# A nanobody against a cyanobacterial cell wall hydrolase

The target was a cell wall hydrolase (autolysin) from Cyanobacteriota, possibly a single domain of the full protein.

Target sequence: MRRRGKQWGGFILTLMAVLMLASPAQAQRTRVIQAPAPYNACNLRSAGGIQYRVVGTFRNGVAVTLLGESGRGWYRVQVGEEIGWMARQCLGL

Starting nanobody (VHH), 121 residues: QVQLVESGGGLVQAGGSLRLSCTASGYPYTPDDLAWYRQAPGKERELVAAISIGGSTNYADSVKGRFTISRDNTKNTVSLQMDSLKPEDTAVYYCNALWILYSSDFGLVFWGQGTQVTVSS

Predicted starting complex, target first:
Amino acid sequence: MRRRGKQWGGFILTLMAVLMLASPAQAQRTRVIQAPAPYNACNLRSAGGIQYRVVGTFRNGVAVTLLGESGRGWYRVQVGEEIGWMARQCLGL
Amino acid sequence: QVQLVESGGGLVQAGGSLRLSCTASGYPYTPDDLAWYRQAPGKERELVAAISIGGSTNYADSVKGRFTISRDNTKNTVSLQMDSLKPEDTAVYYCNALWILYSSDFGLVFWGQGTQVTVSS
């Protein structure tokens, strides 16, 4: 039995990007996805590492909330309804 | 350069049908996900239907049983068959394509320009 669907399908969870004017404290916890050209989206993974399953892919400009855990260049984040790990290169960190 | 071209929109009576089509070009690989979104005046853009490269589908509750998404991977085309249309389905419909680069931090997401669907009562 294969369990690939929602976790692998890469269905685009489009958060309508509401550009919020954030306080300084919120800006420190909130990042914006910023893949370098020619790319325009970043992978969210089940754990911190390129070997782990992609659970979602989100376009540049989408807001990301840092959840506090990090290591080896990976950050635990929330993007919309999804929680996972994103590489520092995607977050400007 | 990646392009998504929608077609098939128009004016239809309630209870009628329309078929939308979208072709993705300008990237050498087949999109991992193809989707239709819609945006009605004064509302946020919402997911209507999505289909993965393997054929798994996801539908908004408001369209289940009435809309059918399909894709042709040899032509990089996604279609949306819309049956039993209601005035509430009136919106601009947007094609969306996602390429997941599994061995990379990054991906590619593109949108079409949109096609108008108007359902009159």
């Amino acid at each position: 039995m294969r369990r690939r669907g929602k976790q692998w399908g890469g269905f685009i969870l489009t958060l309508m990007a509401v550009l919020m004017l954030a306080s300084p404290a919120q800006a420190q916890r909130t990042r914006v996805i910023q893949a370098p050209a020619p790319y325009n989206a970043c992978n969210l993974r089940s754990a911190g590492g390129i070997q782990y399953r992609v659970v979602g892919t989100f376009r540049n400009g989408v807001a990301v909330t840092l959840l506090g855990e990090s290591g080896r260049g990976w950050y635990r984040v929330q993007v919309g309804e999804e929680i996972g790990w994103m590489a520092r290169q995607c977050l400007g960190l | 350069q990646v392009q998504l071209v929608e077609s098939g929109g128009g004016l239809v009576q309630a209870g009628g049908s329309l078929r939308l089509s979208c072709t993705a070009s300008g990237y050498p690989y087949t999109p991992d996900d193809l989707a239709w979104y819609r945006q009605a005046p004064g509302k946020e853009r919402e997911l209507v239907a999505a289909i993965s490269i393997g054929g798994s589908t996801n539908y908004a509750d408001s369209v289940k049983g009435r809309f059918t998404i399909s894709r042709d991977n040899t032509k990089n085309t996604v279609s949306l068959q819309m049956d039993s249309l209601k005035p509430e389905d009136t919106a601009v419909y947007y094609c969306n394509a996602l390429w997941i680069l599994y061995s990379s931090d990054f991906g590619l997401v593109f949108w079409g320009q949109g096609t108008q669907v108007t359902v009159s009562s």

The site comprised target residues Ala35 to Arg45, flanked by Ala87, Gln89 and Cys90 and by Val54, Thr57 and Arg59. The nanobody engaged it mainly through CDR3, with further contacts to the target's N-terminal segment. Numbering is sequential along each chain, rather than by an antibody scheme.

All structures and outcomes were predicted by a model, and experiments might show different effects on binding. Each round mutated the parent, the best design up to that point.

## CDR3 and the target surface around Tyr39

Round 1 changed Phe106 to Leu and Leu108 to Glu. Phe106 had occupied a pocket formed by target Ala35, Pro36, Tyr39, Cys42, Gln89 and Cys90, and Leu108 had rested on target Tyr39. The variant ranked far worse and could not be placed reliably. Losing the ring, putting a charge beside Tyr39, or both may have been responsible.

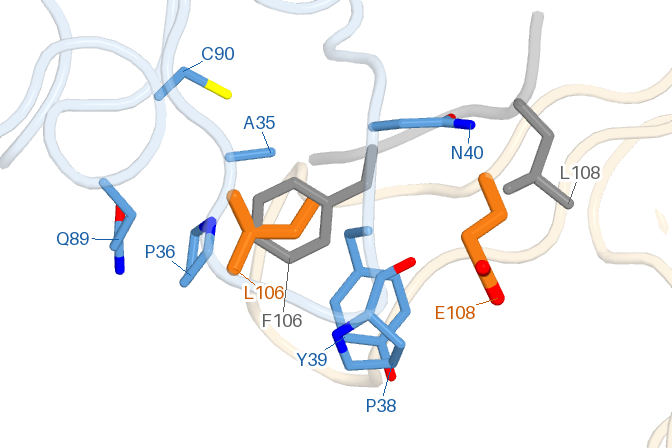
Phe106 to Leu and Leu108 to Glu near target Pro36, Tyr39 and Cys90, with old side chains gray, new ones orange and target residues blue. These views use one predicted model apiece and draw its polar contacts as dashes; the text goes by what most predictions agree on, which may be fewer bonds.

Round 2 mutated the pocket residue Phe106 to Tyr, and Val109, which touched target Arg59 and hydrogen-bonded through its backbone to Asn40, to Phe. This design ranked better and became the parent. The nanobody settled somewhat differently: Tyr106 kept most of the pocket, left target Gln89 and gained a backbone hydrogen bond to target Asn43. Phe109 kept the same partners. Retaining an aromatic ring at 106 probably preserved the fit, although neither mutation was isolated.

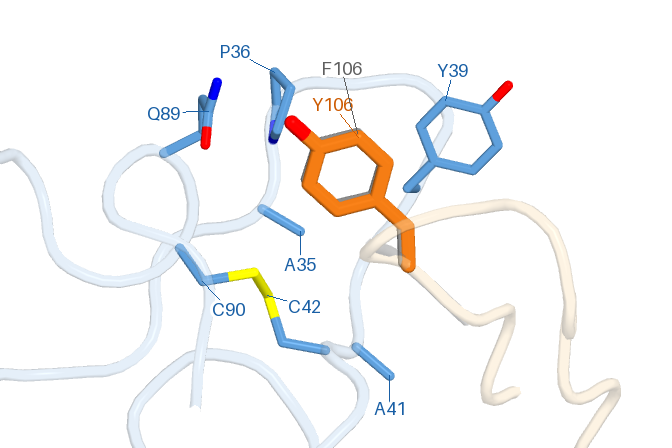
Phe106 to Tyr among target Ala35, Pro36, Tyr39 and Cys90.

Round 3 replaced Leu98, which lay against target Thr57, with Phe, and Leu101, which touched target Tyr39 and bonded through its backbone to Asn43, with Tyr. The predicted effect was strongly negative, with no dependable binding mode. One or both rings may have been too bulky.

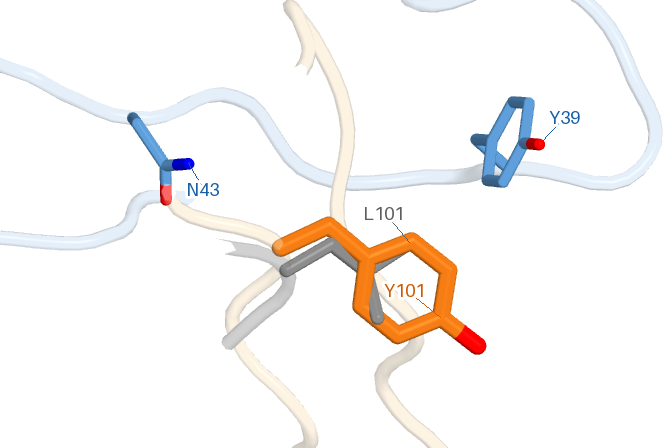
Leu101 to Tyr, overlaid on the parent's pose, with target Tyr39 and Asn43.

Round 4 combined Ser104 to Gln, Asp105 to Asn and Phe109 to Lys. The old residues had made backbone hydrogen bonds to the target: 104 to Asn43 and Arg45, 105 to Asn43, and 109 to Asn40. The ranking was essentially unchanged, and the parent stayed. Those bonds persisted, Gln104 added one to target Tyr39, and Lys109 formed a backbone bond to target Arg59, while Tyr106 lost its bond to Asn43. Reliance on main-chain atoms may explain the tolerance.

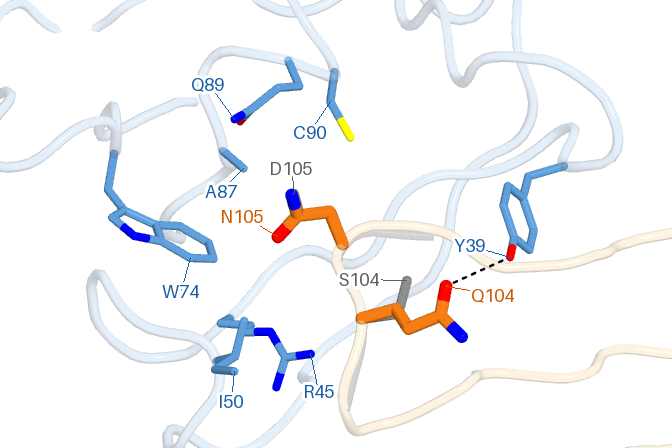
Asp105 to Asn and Ser104 to Gln near target Tyr39, Arg45 and Ala87.

Round 5 took Ile100 to His and Leu108 to Phe, residues that had contacted target Val54 and Tyr39, respectively. The pair ranked worse. Both contacts survived, and His100 added hydrogen bonds to target Thr57 and, through its backbone, Asn43, so the contacts did not explain the decline.

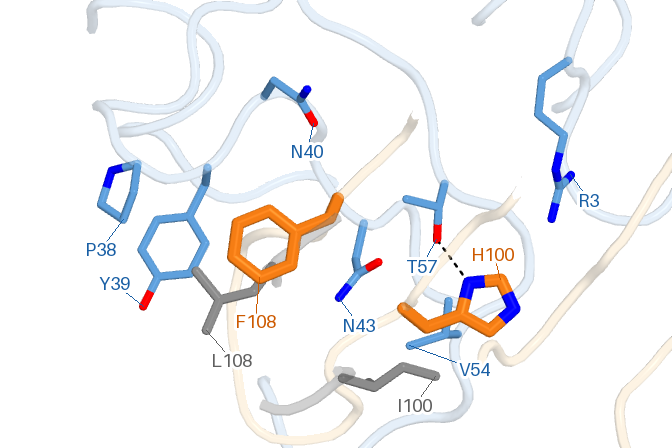
Ile100 to His and Leu108 to Phe near target Tyr39, Val54 and Thr57.

## The CDR3 backbone along target Asn40 to Arg45

Round 6 changed Leu98 to Ile, Tyr106 to Asn and Gly107 to Lys. Leu98 had touched target Thr57, Tyr106 had filled the pocket, and Gly107 had paired with the backbone of target Asn40 and Ala41. The design ranked far worse, and its placement was uncertain. Asn probably underfilled the pocket, and Lys may have crowded the backbone pairing.

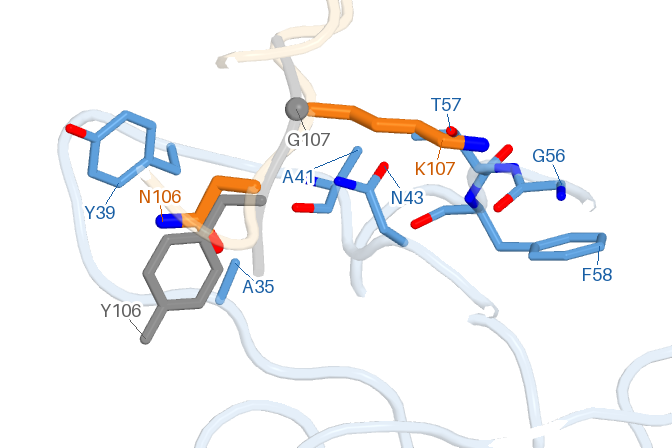
Tyr106 to Asn and Gly107 to Lys, overlaid on the parent's pose, near target Tyr39, Ala41 and Asn43.

Round 7 mutated Ile100 to Tyr, Asp105 to Gly and Gly107 to Trp. Ile100 had met target Val54, Asp105 had rested on target Ala87, and Gly107 had paired with the target backbone. The predicted effect was sharply negative, and no reliable complex emerged. Trp may not have fitted where the chains ran close together, and Gly105 may have loosened the loop.

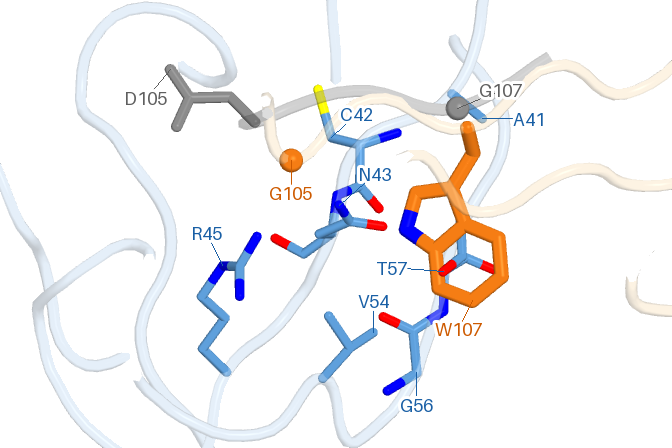
Gly107 to Trp and Asp105 to Gly, overlaid on the parent's pose, near target Ala41, Asn43 and Thr57.

Round 8 introduced Leu101 to Asn, Ser103 to Thr and Gly107 to Ser. Leu101 had covered target Tyr39, Ser103 had only grazed target Arg45 and Ile50, and Gly107 had bonded to target Asn40 and Ala41. This variant ranked far worse. Ser107 kept the pairing and added a hydrogen bond to target Asn43, but Asn101 left Tyr39 and Tyr106 lost its bond to Asn43. Lost nonpolar contact or strain at 107 could account for the result.

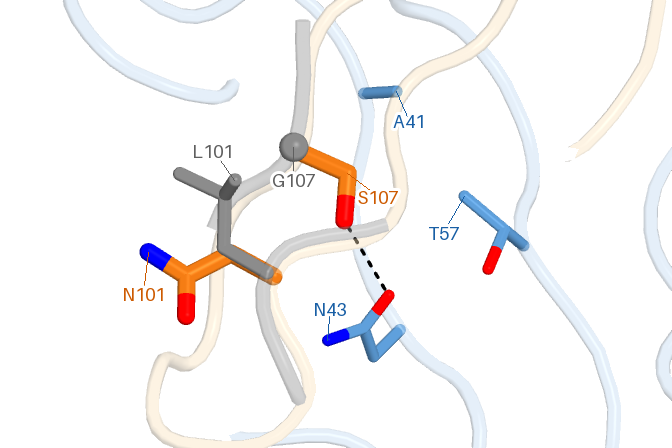
Gly107 to Ser and Leu101 to Asn, with the parent overlaid on the new pose, near target Ala41, Asn43 and Thr57.

## The pocket and the neighboring patch at target Ala87

Round 9 changed Tyr102, which touched target Val54 and bonded through its backbone to Arg45, to Arg, and the pocket residue Tyr106 to Trp. The predicted effect was positive, and both were carried forward. Arg102 kept the bond but left Val54, while Trp106 reached target Gln89. The larger ring may have filled the pocket more fully, though Arg102 could also have contributed.

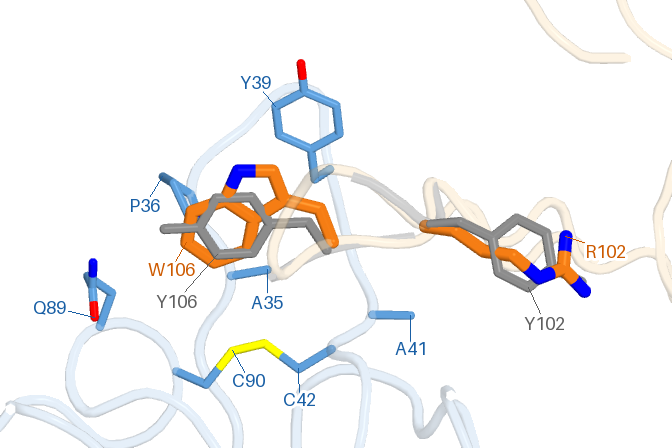
Tyr106 to Trp and Tyr102 to Arg, with target Pro36, Tyr39, Gln89 and Cys90.

Round 10 combined Tyr29 to Arg, Leu34 to Met and Asp105 to Leu. The first two, in CDR1, had no consistent target contact, whereas Asp105 had lain against target Ala87. The design ranked better and replaced the parent. Leu105 kept the backbone bond to target Asn43 and spread across Trp74, Ala87 and Gln89, while Trp106 lost contact with Gln89. A nonpolar side chain plausibly suited this patch better than a carboxylate, but indirect CDR1 effects could not be excluded.

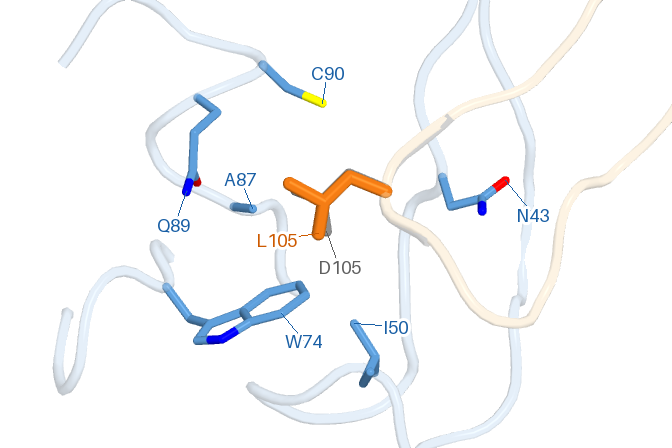
Asp105 to Leu beside target Trp74, Ala87 and Gln89.

Round 11 mutated Leu101 to Phe, Leu105 to Ile and Gly107 to Trp, at the contacts with target Tyr39, the Trp74 patch and the Asn40–Ala41 backbone, respectively. It ranked far worse and yielded no trustworthy placement. Crowding at 107 was again a likely cause, leaving the other two mutations hard to judge.

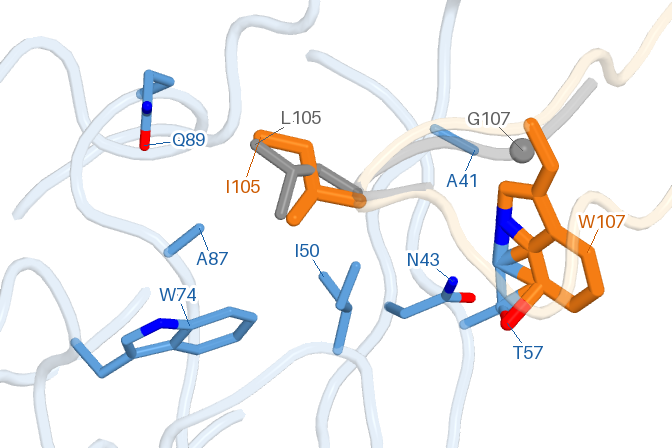
Leu105 to Ile and Gly107 to Trp near target Ala41, Asn43 and Trp74.

## The end of CDR3 and target Arg59

Round 12 returned Trp106 to Tyr in the pocket and changed Phe109, which had rested on target Arg59, to Asn. The predicted effect was positive, making this the new parent. Tyr106 reached target Gln89, and Asn109 added a backbone bond with target Tyr39 and contact with Asn40. Binder Leu47, Phe110 and Trp111 gained contacts with target Trp8, Pro38 and Arg59, respectively, while Ile100 left target Val54 and Gly107 lost its bond to Asn40. The smaller residue at 109 may have let this end of the loop lie closer.

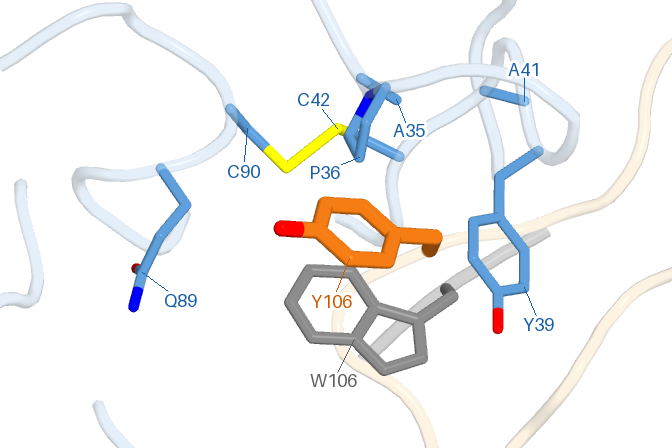
Trp106 to Tyr, with the parent overlaid on the new pose, among target Pro36, Tyr39 and Gln89.

Round 13 changed Ile53 to Tyr in CDR2 and Asn109 to Phe. Ile53 had only brushed target Arg2, and Asn109 had engaged target Tyr39, Asn40 and Arg59. The variant ranked worse. Tyr53 found no lasting partner, the backbone bond to Tyr39 disappeared, and the Phe110 and Trp111 contacts were lost, although those given up in round 12 returned. This reversal supported a preference for a smaller residue at 109.

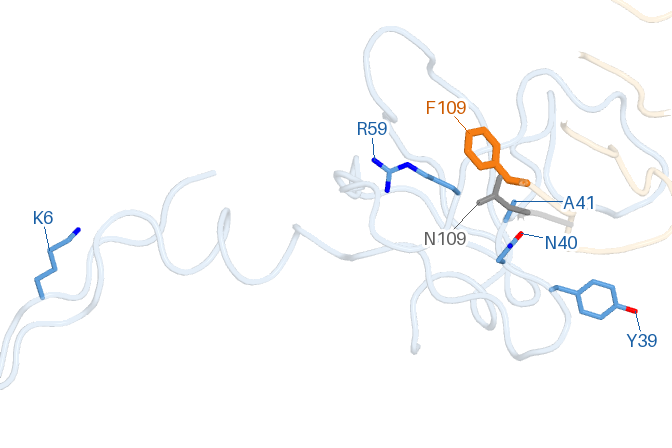
Asn109 to Phe near target Tyr39, Asn40 and Arg59.

## CDR3 across the central site

Round 14 took Leu98 to Arg, Ser104 to Glu and Gly107 to Trp. Leu98 had touched target Lys6 and Thr57, Ser104 had bonded to target Asn43 and Arg45, and Gly107 to target Ala41. The predicted effect was strongly negative, with the binding mode unresolved. Besides bulk at 107, repulsion between Arg98 and Lys6 may have contributed.

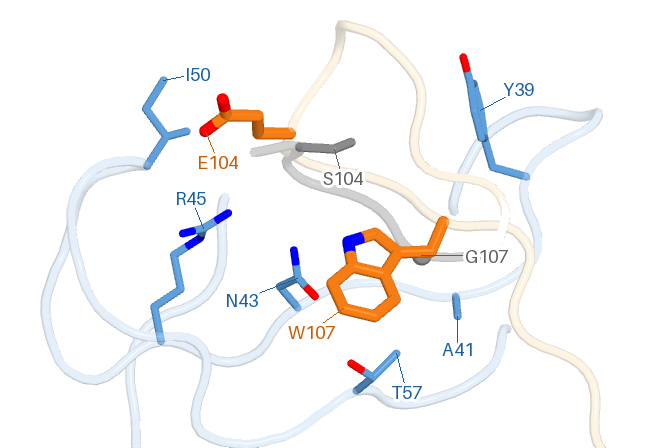
Gly107 to Trp and Ser104 to Glu near target Ala41, Asn43 and Arg45.

Round 15 changed Leu105 to Gly and Tyr106 to Ser, at the Trp74 patch and the pocket. The design ranked far worse. The nanobody moved, and although both residues kept backbone bonds to target Asn43, Gly105 lost the patch and Ser106 retained only Tyr39 of the pocket. Backbone bonding apparently could not compensate for the missing side chains.

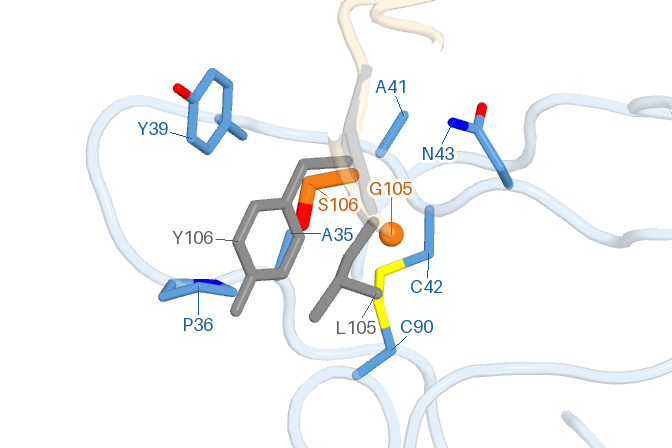
Tyr106 to Ser and Leu105 to Gly near target Pro36, Tyr39 and Asn43.

Round 16 mutated Tyr106 to Phe in the pocket and Asn109 to Ser beside target Asn40 and Arg59. The predicted effect was neutral, and the parent was retained. Phe106 kept every pocket contact but lost the bond to target Asn43. Ser109 kept both backbone bonds and left Arg59, which binder Tyr37 now touched. The ring at 106 seemed to matter more than its hydroxyl.

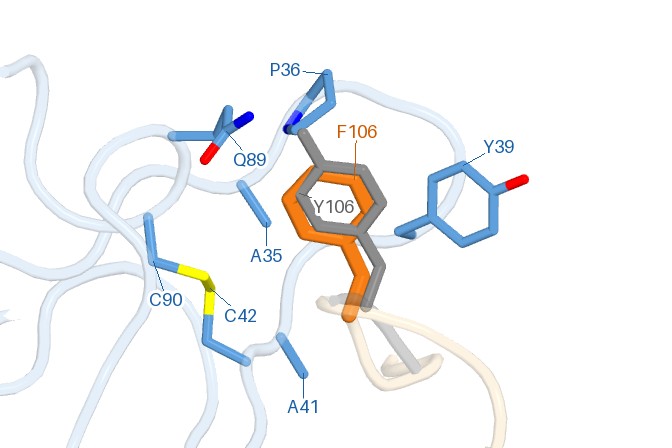
Tyr106 to Phe among target Pro36, Tyr39, Gln89 and Cys90.

Round 17 replaced Leu105, on the Trp74 patch, with Met, and Gly107, paired with target Ala41, with Tyr. It ranked far worse and could not be positioned with confidence. Since Met resembles Leu in size and polarity, the ring at 107 was the likelier cause.

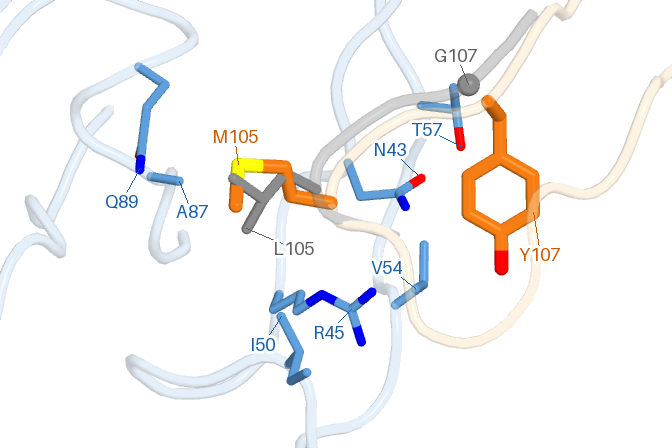
Leu105 to Met and Gly107 to Tyr near target Asn43, Thr57 and Ala87.

## The resulting interface

The best design came from round 12. It ranked far better than the start and had a confidently predicted interface. Its net mutations were Tyr29 to Arg, Leu34 to Met, Tyr102 to Arg, Asp105 to Leu, Phe106 to Tyr and Val109 to Asn.

Final sequence: QVQLVESGGGLVQAGGSLRLSCTASGYPRTPDDMAWYRQAPGKERELVAAISIGGSTNYADSVKGRFTISRDNTKNTVSLQMDSLKPEDTAVYYCNALWILRSSLYGLNFWGQGTQVTVSS

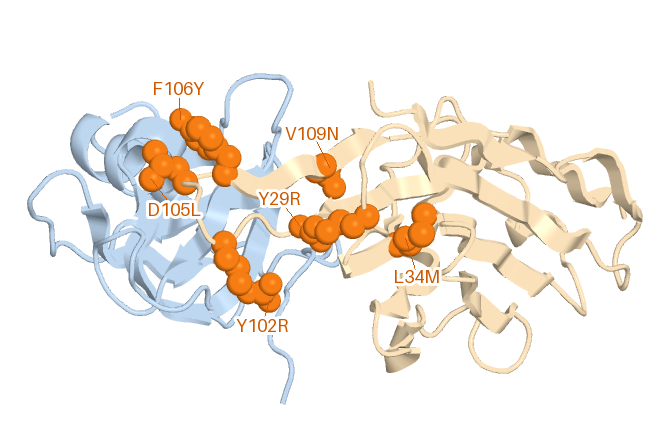
The final complex, with the target pale blue, the binder pale orange and side chains differing from the start as orange spheres.

The predictions favored a CDR3 whose backbone hydrogen-bonded along target Tyr39 to Arg45, anchored by an aromatic residue at binder position 106. Phe, Tyr and Trp were all accommodated there, whereas designs with Leu, Asn or Ser ranked far worse. The preferred neighbors were Leu105 against target Trp74, Ala87 and Gln89, and a small polar residue, Asn or Ser, at 109. Leucines at 98, 101 and 108 were best retained, the latter two against target Tyr39. Outside CDR3, Leu47, Ala50 and Asn58 surrounded target Trp8.

The predictions argued most consistently against replacing Gly107: every design that did so ranked far worse, although each carried other mutations too. Extra hydrogen bonds did not ensure a better rank. The best designs combined a close backbone pairing with a filled pocket and nonpolar contact beside it.